# An antibody Fv against an addiction module antitoxin

The starting design was an antibody Fv set against an addiction module antitoxin from Epsilonproteobacteria, possibly a single domain of that protein. All structures and outcomes here came from prediction, and none from a lab measurement.

Target: MTYKVSLIEESKKDIKNLIKKYPLIKKDILTLIDSLEIEPISIGIHLGKNIYKIRIKNSSNKKGKSGGFRVIYYVITEYFEVLILKIYSKSYIDSMSDEDILKILEKALEE

Starting design: VH: QVQLQESGPGLVEPSGTLSLTCAVSGGSSRREYYNTWVRQTPGTGLEWIGEISSKGKTKYNPSLKSRVTISVDKSKNQFSLKLSSVIAADTAAYYCARVEQGAPIKYYWGQGTLVTVSS VL: DIQMTQSPSSLSASVGDRVSITCRASQNIGKNLNWYQQKPGKAPKLLINAASNLLSGVPSRVSGSGSGTDFTLTISSLQSEDFATYYCQQLSRSGRTFGQGTKVEIK

Structure prediction before any mutation:
């Protein structure tokens, strides 16, 4: 089954900001999108309420996954859709609160 | 607090068209939702009829697809079901429902309305 | 067309019992499965989406598991409000299919 993966305004803004320091981020996100299109539920850690977290390689940094990007995404199973909510580097943000993630999702689902 | 209310004739003649409307009140301005019709007969349980998404995409039960149409009237905040060429086996309780995406996902159901196919 | 088979069709149990209801899909549906509870004269209530994700307000004694073709709804300690009929529902690109239901009755 193939999911449609979309970025929201918040995650688009995250890429725009992060690309200034991490010029290969678009390639890293495209690789993630390919994986999410195939199987978004099993490859991430479920945070509850259909929200997931995954660690991905930061190709602009040193080799390996340590110190890579964190990606928060929401899965709409009934329509085979994934919304990428937030992208951040662990070097600058240690973690996201549940409240902040929910605010981002609510904004993305409202007009 | 979304509320759904089914309406329409409770009696339909064989070979006629079953026509129901679901009025949606209190609905949010959500981008991601879909509106659904489900029916239930005594002893056979629940049967999904079809749905229409917030983007206008429809899906229908393959066994009913040739006879079913689901549509939206945005000006009245309503969605409807038409089932053509009805037979006795289409006698059922008909429910409308709405699914709003979010954390948590919210499901809303109407009370159901009985439609009888009889001469 | 994806067929959903529930078992058992009914069961009798006492308050405090652990009960399990299974649902089998005719083909692989991943985790695209919902569980509903329905009481007489009422509309169905969604308990679980995506095989294991409990909806808000659903007590923690209710759980779902499985992926692929085999799924289980478990109530770890049955309460009086749990006596109802339970339905699984698959959600595929071609449509939705309910299982035939499992009636949970008081012994």

The prefixes H: and L: mark the binder's heavy and light chains, each numbered sequentially; unprefixed residues are the target's.

Both chains converged on the target's Glu78–Tyr79 loop and neighbouring Phe80. H:Arg31 and H:Gln101 lay against Leu109 of the C-terminal helix, H:Lys55 formed a salt bridge with Glu81, and CDR-L2 reached His46 and Asn50. Each variant was made from, and compared with, the best design so far, called the parent.

## CDR-L2 and the third loops

Predicted affinity class for L:Asn53Lys: severely compromised. The asparagine had hydrogen-bonded to His46 and Asn50, and the variant could not be placed reliably. A long, charged side chain was probably a poor substitute for a short amide that both donates and accepts hydrogen bonds.

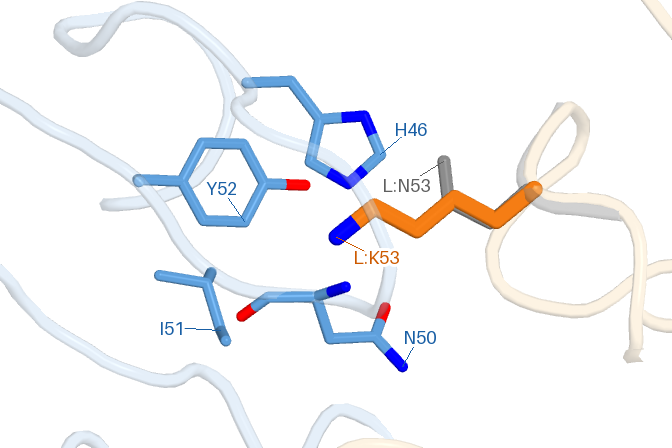
L:Asn53Lys near His46 and Asn50, laid onto the parent's pose, with the old side chain gray, the new one orange and target residues blue. Dashes in these pictures mark polar contacts in a single prediction; some don't hold up in repeat predictions, and the text doesn't count them.

For H:Pro104Arg, the computed call was much worse. The proline had only grazed Lys49, and no dependable pose remained. Arginine may have been repelled by that lysine, or CDR-H3 may have needed proline's rigidity.

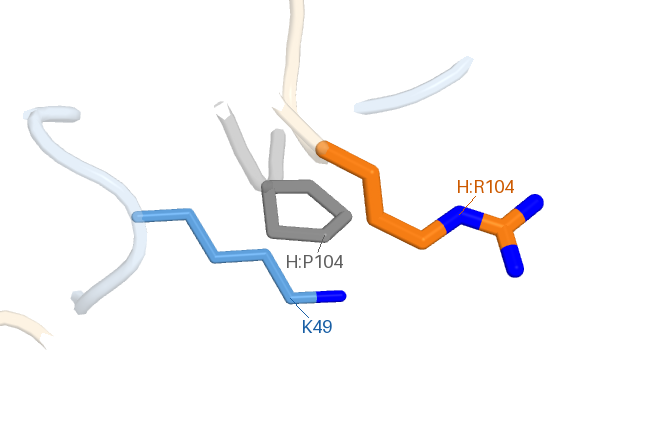
H:Pro104Arg beside Lys49.

The model suggested that H:Ala103Ser left affinity far lower than before. Alanine had rested against Lys49; with serine, the binding mode was uncertain. The added hydroxyl perhaps found no partner to offset its loss of water.

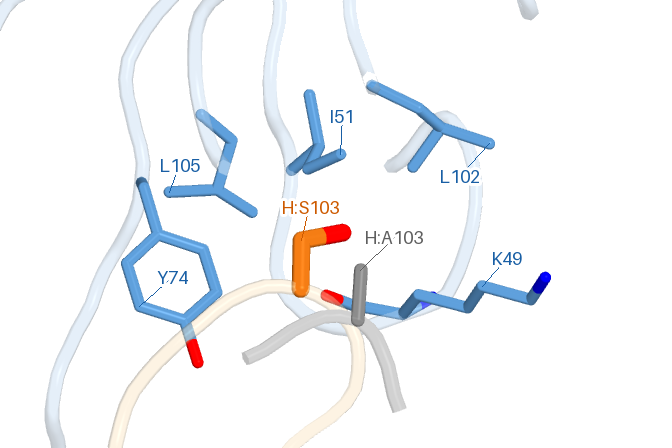
H:Ala103Ser, laid onto the parent's pose, with Lys49, Ile51 and Tyr74.

With L:Leu91Lys, predicted affinity was compromised. Leucine had lain against Glu78, and although lysine offered the opposite charge to that glutamate, no trustworthy pose emerged. The position seemed to call for nonpolar packing.

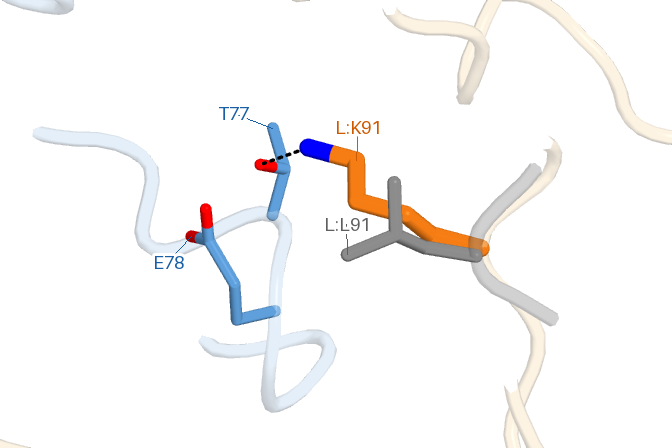
L:Leu91Lys beside Thr77 and Glu78.

H:Gly102Gln drew a prediction of much worse. The glycine backbone had hydrogen-bonded to Tyr74, and the variant had no settled placement. A side chain may have crowded this close approach or disfavoured the loop's shape.

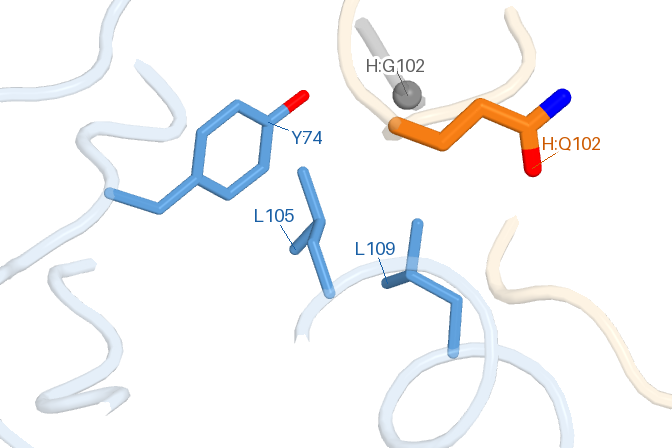
H:Gly102Gln with Tyr74, Leu105 and Leu109.

## The heavy chain along the helix and Glu81

The model put affinity higher with H:Arg31Lys, which became the parent. Arginine had lain against Leu109 and hydrogen-bonded to the backbones of Leu109 and Glu110, whereas lysine only brushed those residues. The contacts did not explain the gain.

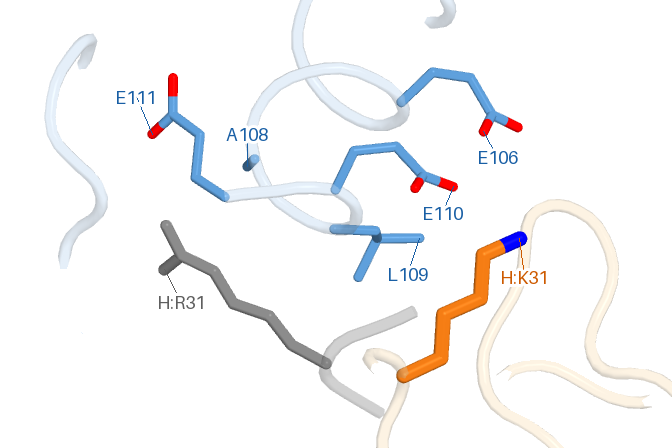
H:Arg31Lys with Leu109, Glu110 and Glu111.

Expected affinity for H:Ala103Pro was badly compromised. In this parent, alanine lightly touched Lys49, Leu102, Leu105 and Glu106; the proline variant had no reliable pose. Proline restricts the backbone and removes its amide hydrogen, either of which could have disturbed CDR-H3.

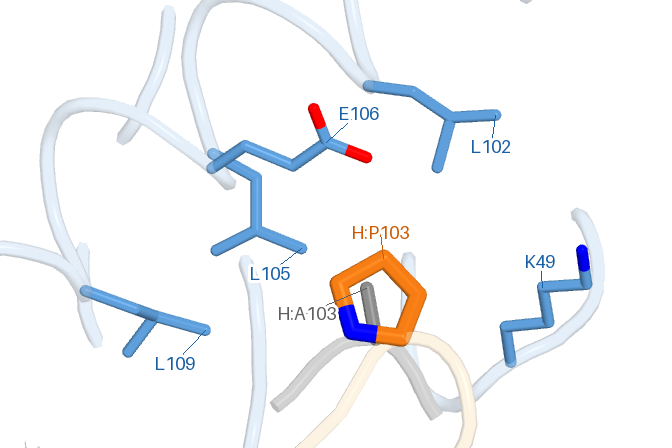
H:Ala103Pro with Lys49, Leu102, Leu105 and Glu106.

For H:Glu32Lys, the computed call was no real difference. An unfavourable-looking approach to the like-charged Glu81 became a salt bridge, yet the replacement was not kept. Water may have screened both interactions.

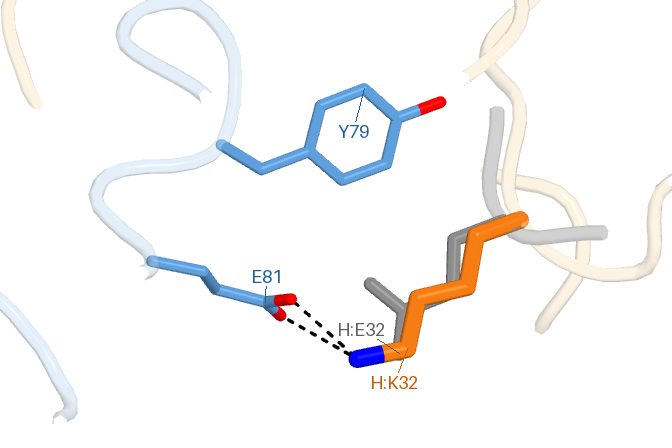
H:Glu32Lys near Tyr79 and Glu81.

## Around Glu78 and Phe80

The model suggested that L:Asn32Ile + L:Ser92Glu left affinity far lower. The asparagine had hydrogen-bonded to Tyr3 and met Phe80, which the serine just touched. The variant's pose was unresolved. Losing the hydrogen bond or placing a charge beside an aromatic ring could each have contributed.

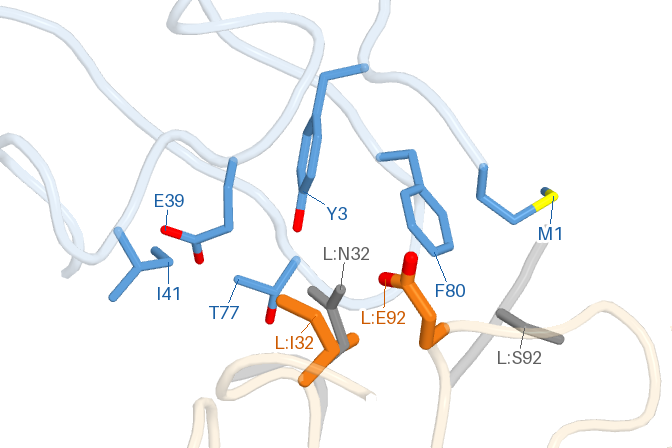
L:Asn32Ile + L:Ser92Glu with Tyr3, Ile41 and Phe80.

Predicted affinity class for H:Tyr33His + L:Leu91Arg: severely compromised. H:Tyr33 had made no persistent target contact, L:Leu91 had met Glu78, and the variant could not be placed with confidence. The result echoed lysine at L:91, though the histidine might also have altered CDR-H1.

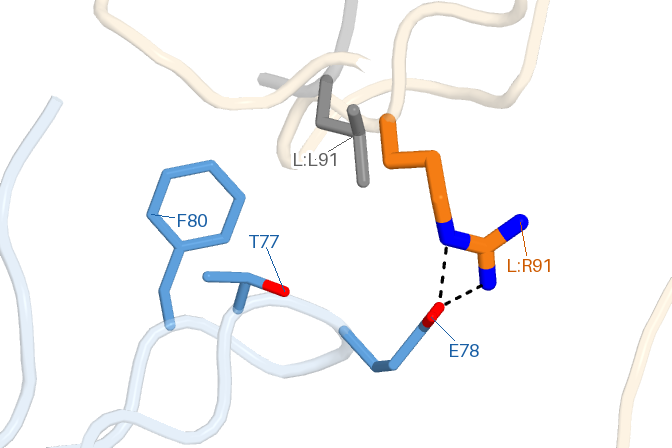
L:Leu91Arg with Thr77, Glu78 and Phe80.

H:Tyr107Ile + L:Leu91Trp was predicted to be much better, and both replacements were carried forward. H:107 gave up its hydrogen bond to Glu78 and had no lasting target contact. Where leucine had met only Glu78, tryptophan covered Thr77, Glu78 and Phe80 and hydrogen-bonded to the Thr77 backbone. Its broad ring and NH donor plausibly suited this partly polar, partly aromatic patch, while the smaller isoleucine may have made room.

Elsewhere, H:Tyr34 gained a hydrogen bond to Glu78, H:Lys59 reached Tyr79 and H:Lys31 settled against Glu110. L:Lys31 left Ile41, and L:Asn32 lost its Tyr3 hydrogen bond and close contact with Phe80.

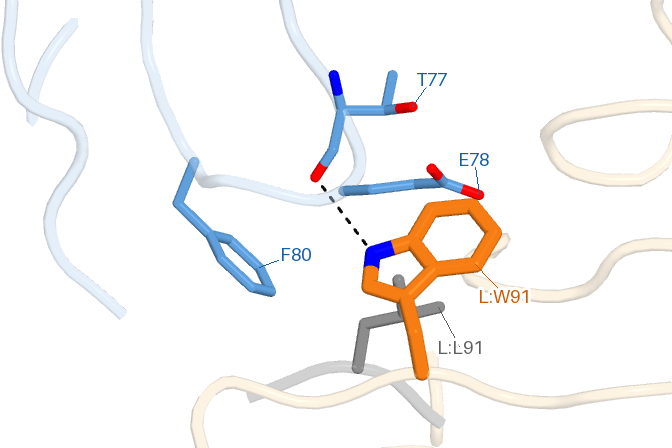
L:Leu91Trp with Thr77, Glu78 and Phe80.

## CDR-H1 and the light-chain contacts

The model put affinity far lower with H:Lys31Tyr. In this parent, lysine lay along Leu109, Glu110 and Glu111, with a backbone-to-backbone hydrogen bond to Leu109. The pose shifted, and tyrosine instead met Lys49, Tyr74, Leu102 and Leu105. H:Arg30 left Leu109 and formed a salt bridge with Glu99, and H:Tyr34 lost its packing against Glu78. The new contacts apparently did not make up for the old arrangement.

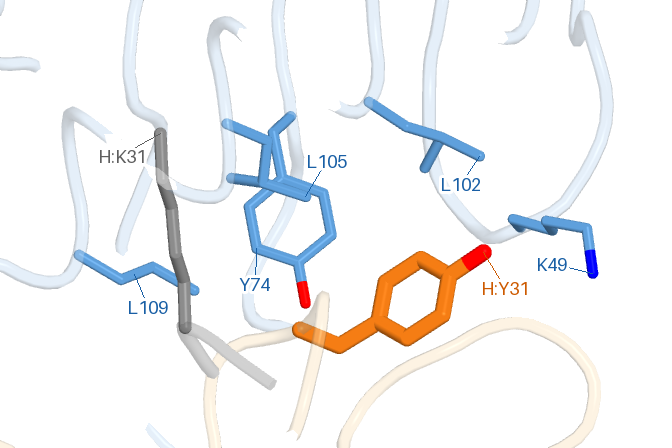
H:Lys31Tyr with Lys49, Tyr74, Leu105 and Leu109, the old binder laid onto the new pose.

Expected affinity for L:Asn32Tyr + L:Asn49Leu was severely compromised. L:Asn32 had only skimmed Phe80, while the framework residue L:Asn49 had hydrogen-bonded to Asn50. No convincing pose remained. Leucine's side chain could not make that bond and tyrosine added bulk, but their effects were not separated.

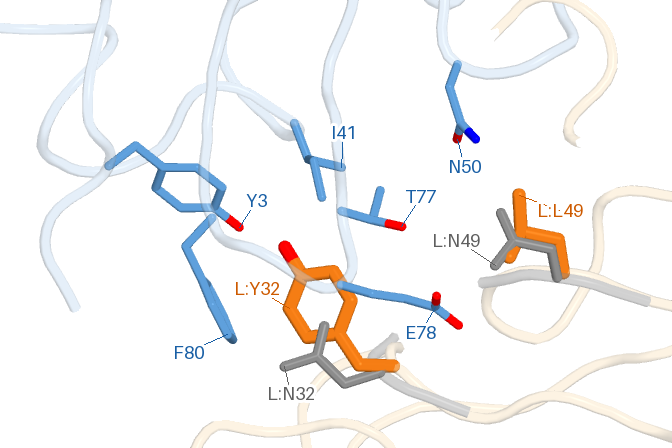
L:Asn32Tyr + L:Asn49Leu, laid onto the parent's pose, with Asn50 and Phe80.

For the reversion L:Trp91Leu, the computed call was much worse. Without the ring that had spanned Thr77, Glu78 and Phe80, the binder had no dependable placement. This isolated tryptophan as important alongside H:Ile107, without showing whether the isoleucine helped.

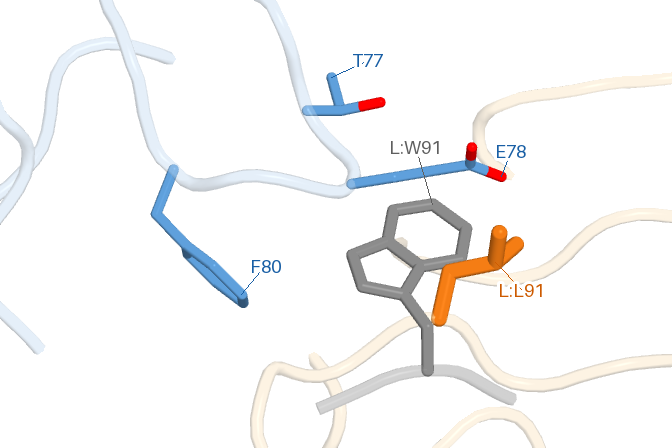
L:Trp91Leu, laid onto the parent's pose, with Thr77, Glu78 and Phe80.

## CDR-H3 and the Lys49–Asn50 loop

The model suggested that H:Ala103Pro, on the current parent, left affinity far lower. Alanine had sat against Lys49 and Ile51, whereas proline met Tyr74 and Leu105. H:Gln101 gained a backbone hydrogen bond to Tyr74, but H:Arg30 lost its salt bridge with Glu106. Proline seemed to reseat the loop at a cost to the helix contacts.

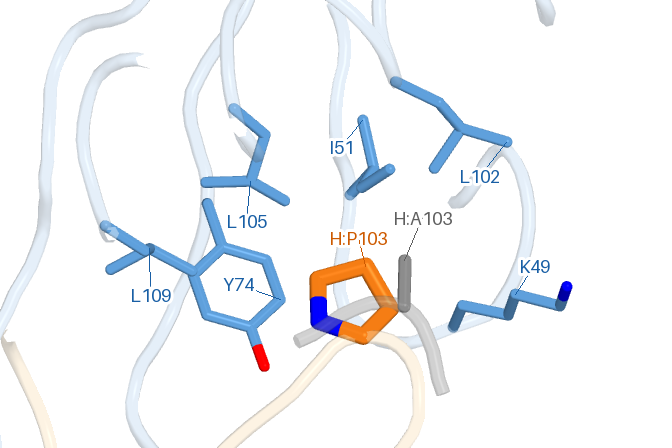
H:Ala103Pro with Lys49, Ile51, Tyr74 and Leu105.

Predicted affinity class for L:Asn49Thr + L:Asn53Lys: badly compromised. Both asparagines had hydrogen-bonded to Asn50, and the variant's binding mode was uncertain. Lysine at L:53 had already fared poorly alone on the starting design, so threonine's share remained unknown.

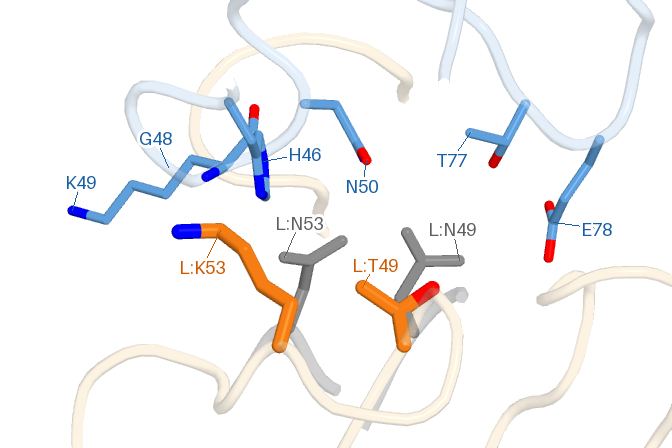
L:Asn49Thr + L:Asn53Lys, laid onto the parent's pose, with His46, Lys49 and Asn50.

H:Glu32Lys + H:Ala103Pro was computed to be much worse. Lysine formed the Glu81 salt bridge and kept contact with Ile76, but exchanged Leu109 for Tyr79. Proline left Ile51 and met Lys49, Tyr74, Leu102 and Leu105. Both H:Arg30 and H:Lys31 came away from Leu109, the latter losing its backbone hydrogen bond. The single replacements made proline the likelier cause, and the salt bridge did not compensate.

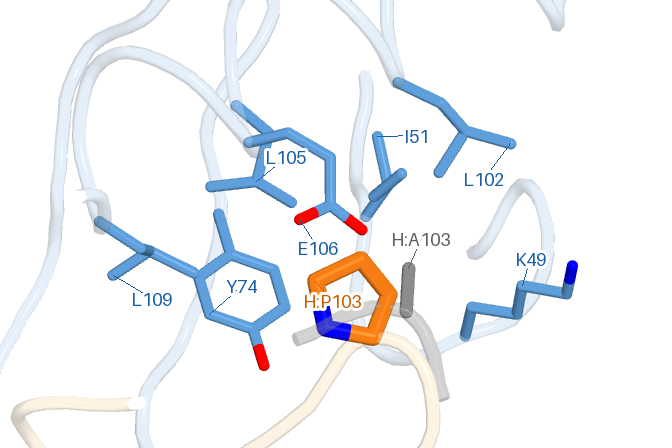
H:Ala103Pro with Lys49, Tyr74, Leu105 and Leu109.

## The resulting design and the target's preferences

The best design carried H:Arg31Lys + H:Tyr107Ile + L:Leu91Trp. Its predicted affinity was far better than the starting design's, and its modelled interface was moderately confident.

Final design: VH: QVQLQESGPGLVEPSGTLSLTCAVSGGSSRKEYYNTWVRQTPGTGLEWIGEISSKGKTKYNPSLKSRVTISVDKSKNQFSLKLSSVIAADTAAYYCARVEQGAPIKIYWGQGTLVTVSS VL: DIQMTQSPSSLSASVGDRVSITCRASQNIGKNLNWYQQKPGKAPKLLINAASNLLSGVPSRVSGSGSGTDFTLTISSLQSEDFATYYCQQWSRSGRTFGQGTKVEIK

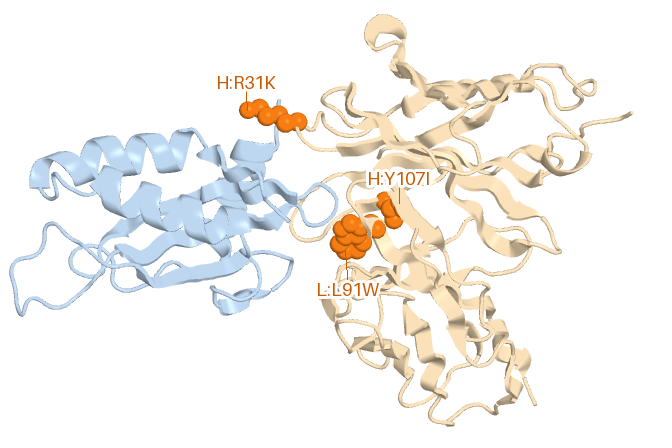
The whole final complex, with the target pale blue, the binder pale orange and the side chains that differ from the start as orange spheres.

At Thr77–Phe80, the predictions favoured a broad aromatic side chain with a hydrogen-bond donor: tryptophan at L:91, accompanied by isoleucine at H:107. Around it, H:Tyr34, L:Asn34 and L:Arg96 supplied polar partners for Glu78, while CDR-H2 met Tyr79 and Glu81, though those binder residues were not varied.

At the helix end, they favoured lysine at H:31 over arginine or tyrosine, with CDR-H1 lying against Leu109. Near Tyr74 and Lys49, they favoured the compact H:Gly102–Ala103–Pro104 tip unchanged. Asn50 was best served by the neutral amides of L:Asn53 and, less certainly, L:Asn49.

The predictions argued against serine or proline at H:103, an aromatic ring at H:31, and positive charge at L:53, L:91 or H:104. Charge matching alone was a poor guide: a basic residue at L:91 brought no benefit beside Glu78, and a new salt bridge from H:32 to Glu81 left predicted affinity about where it was.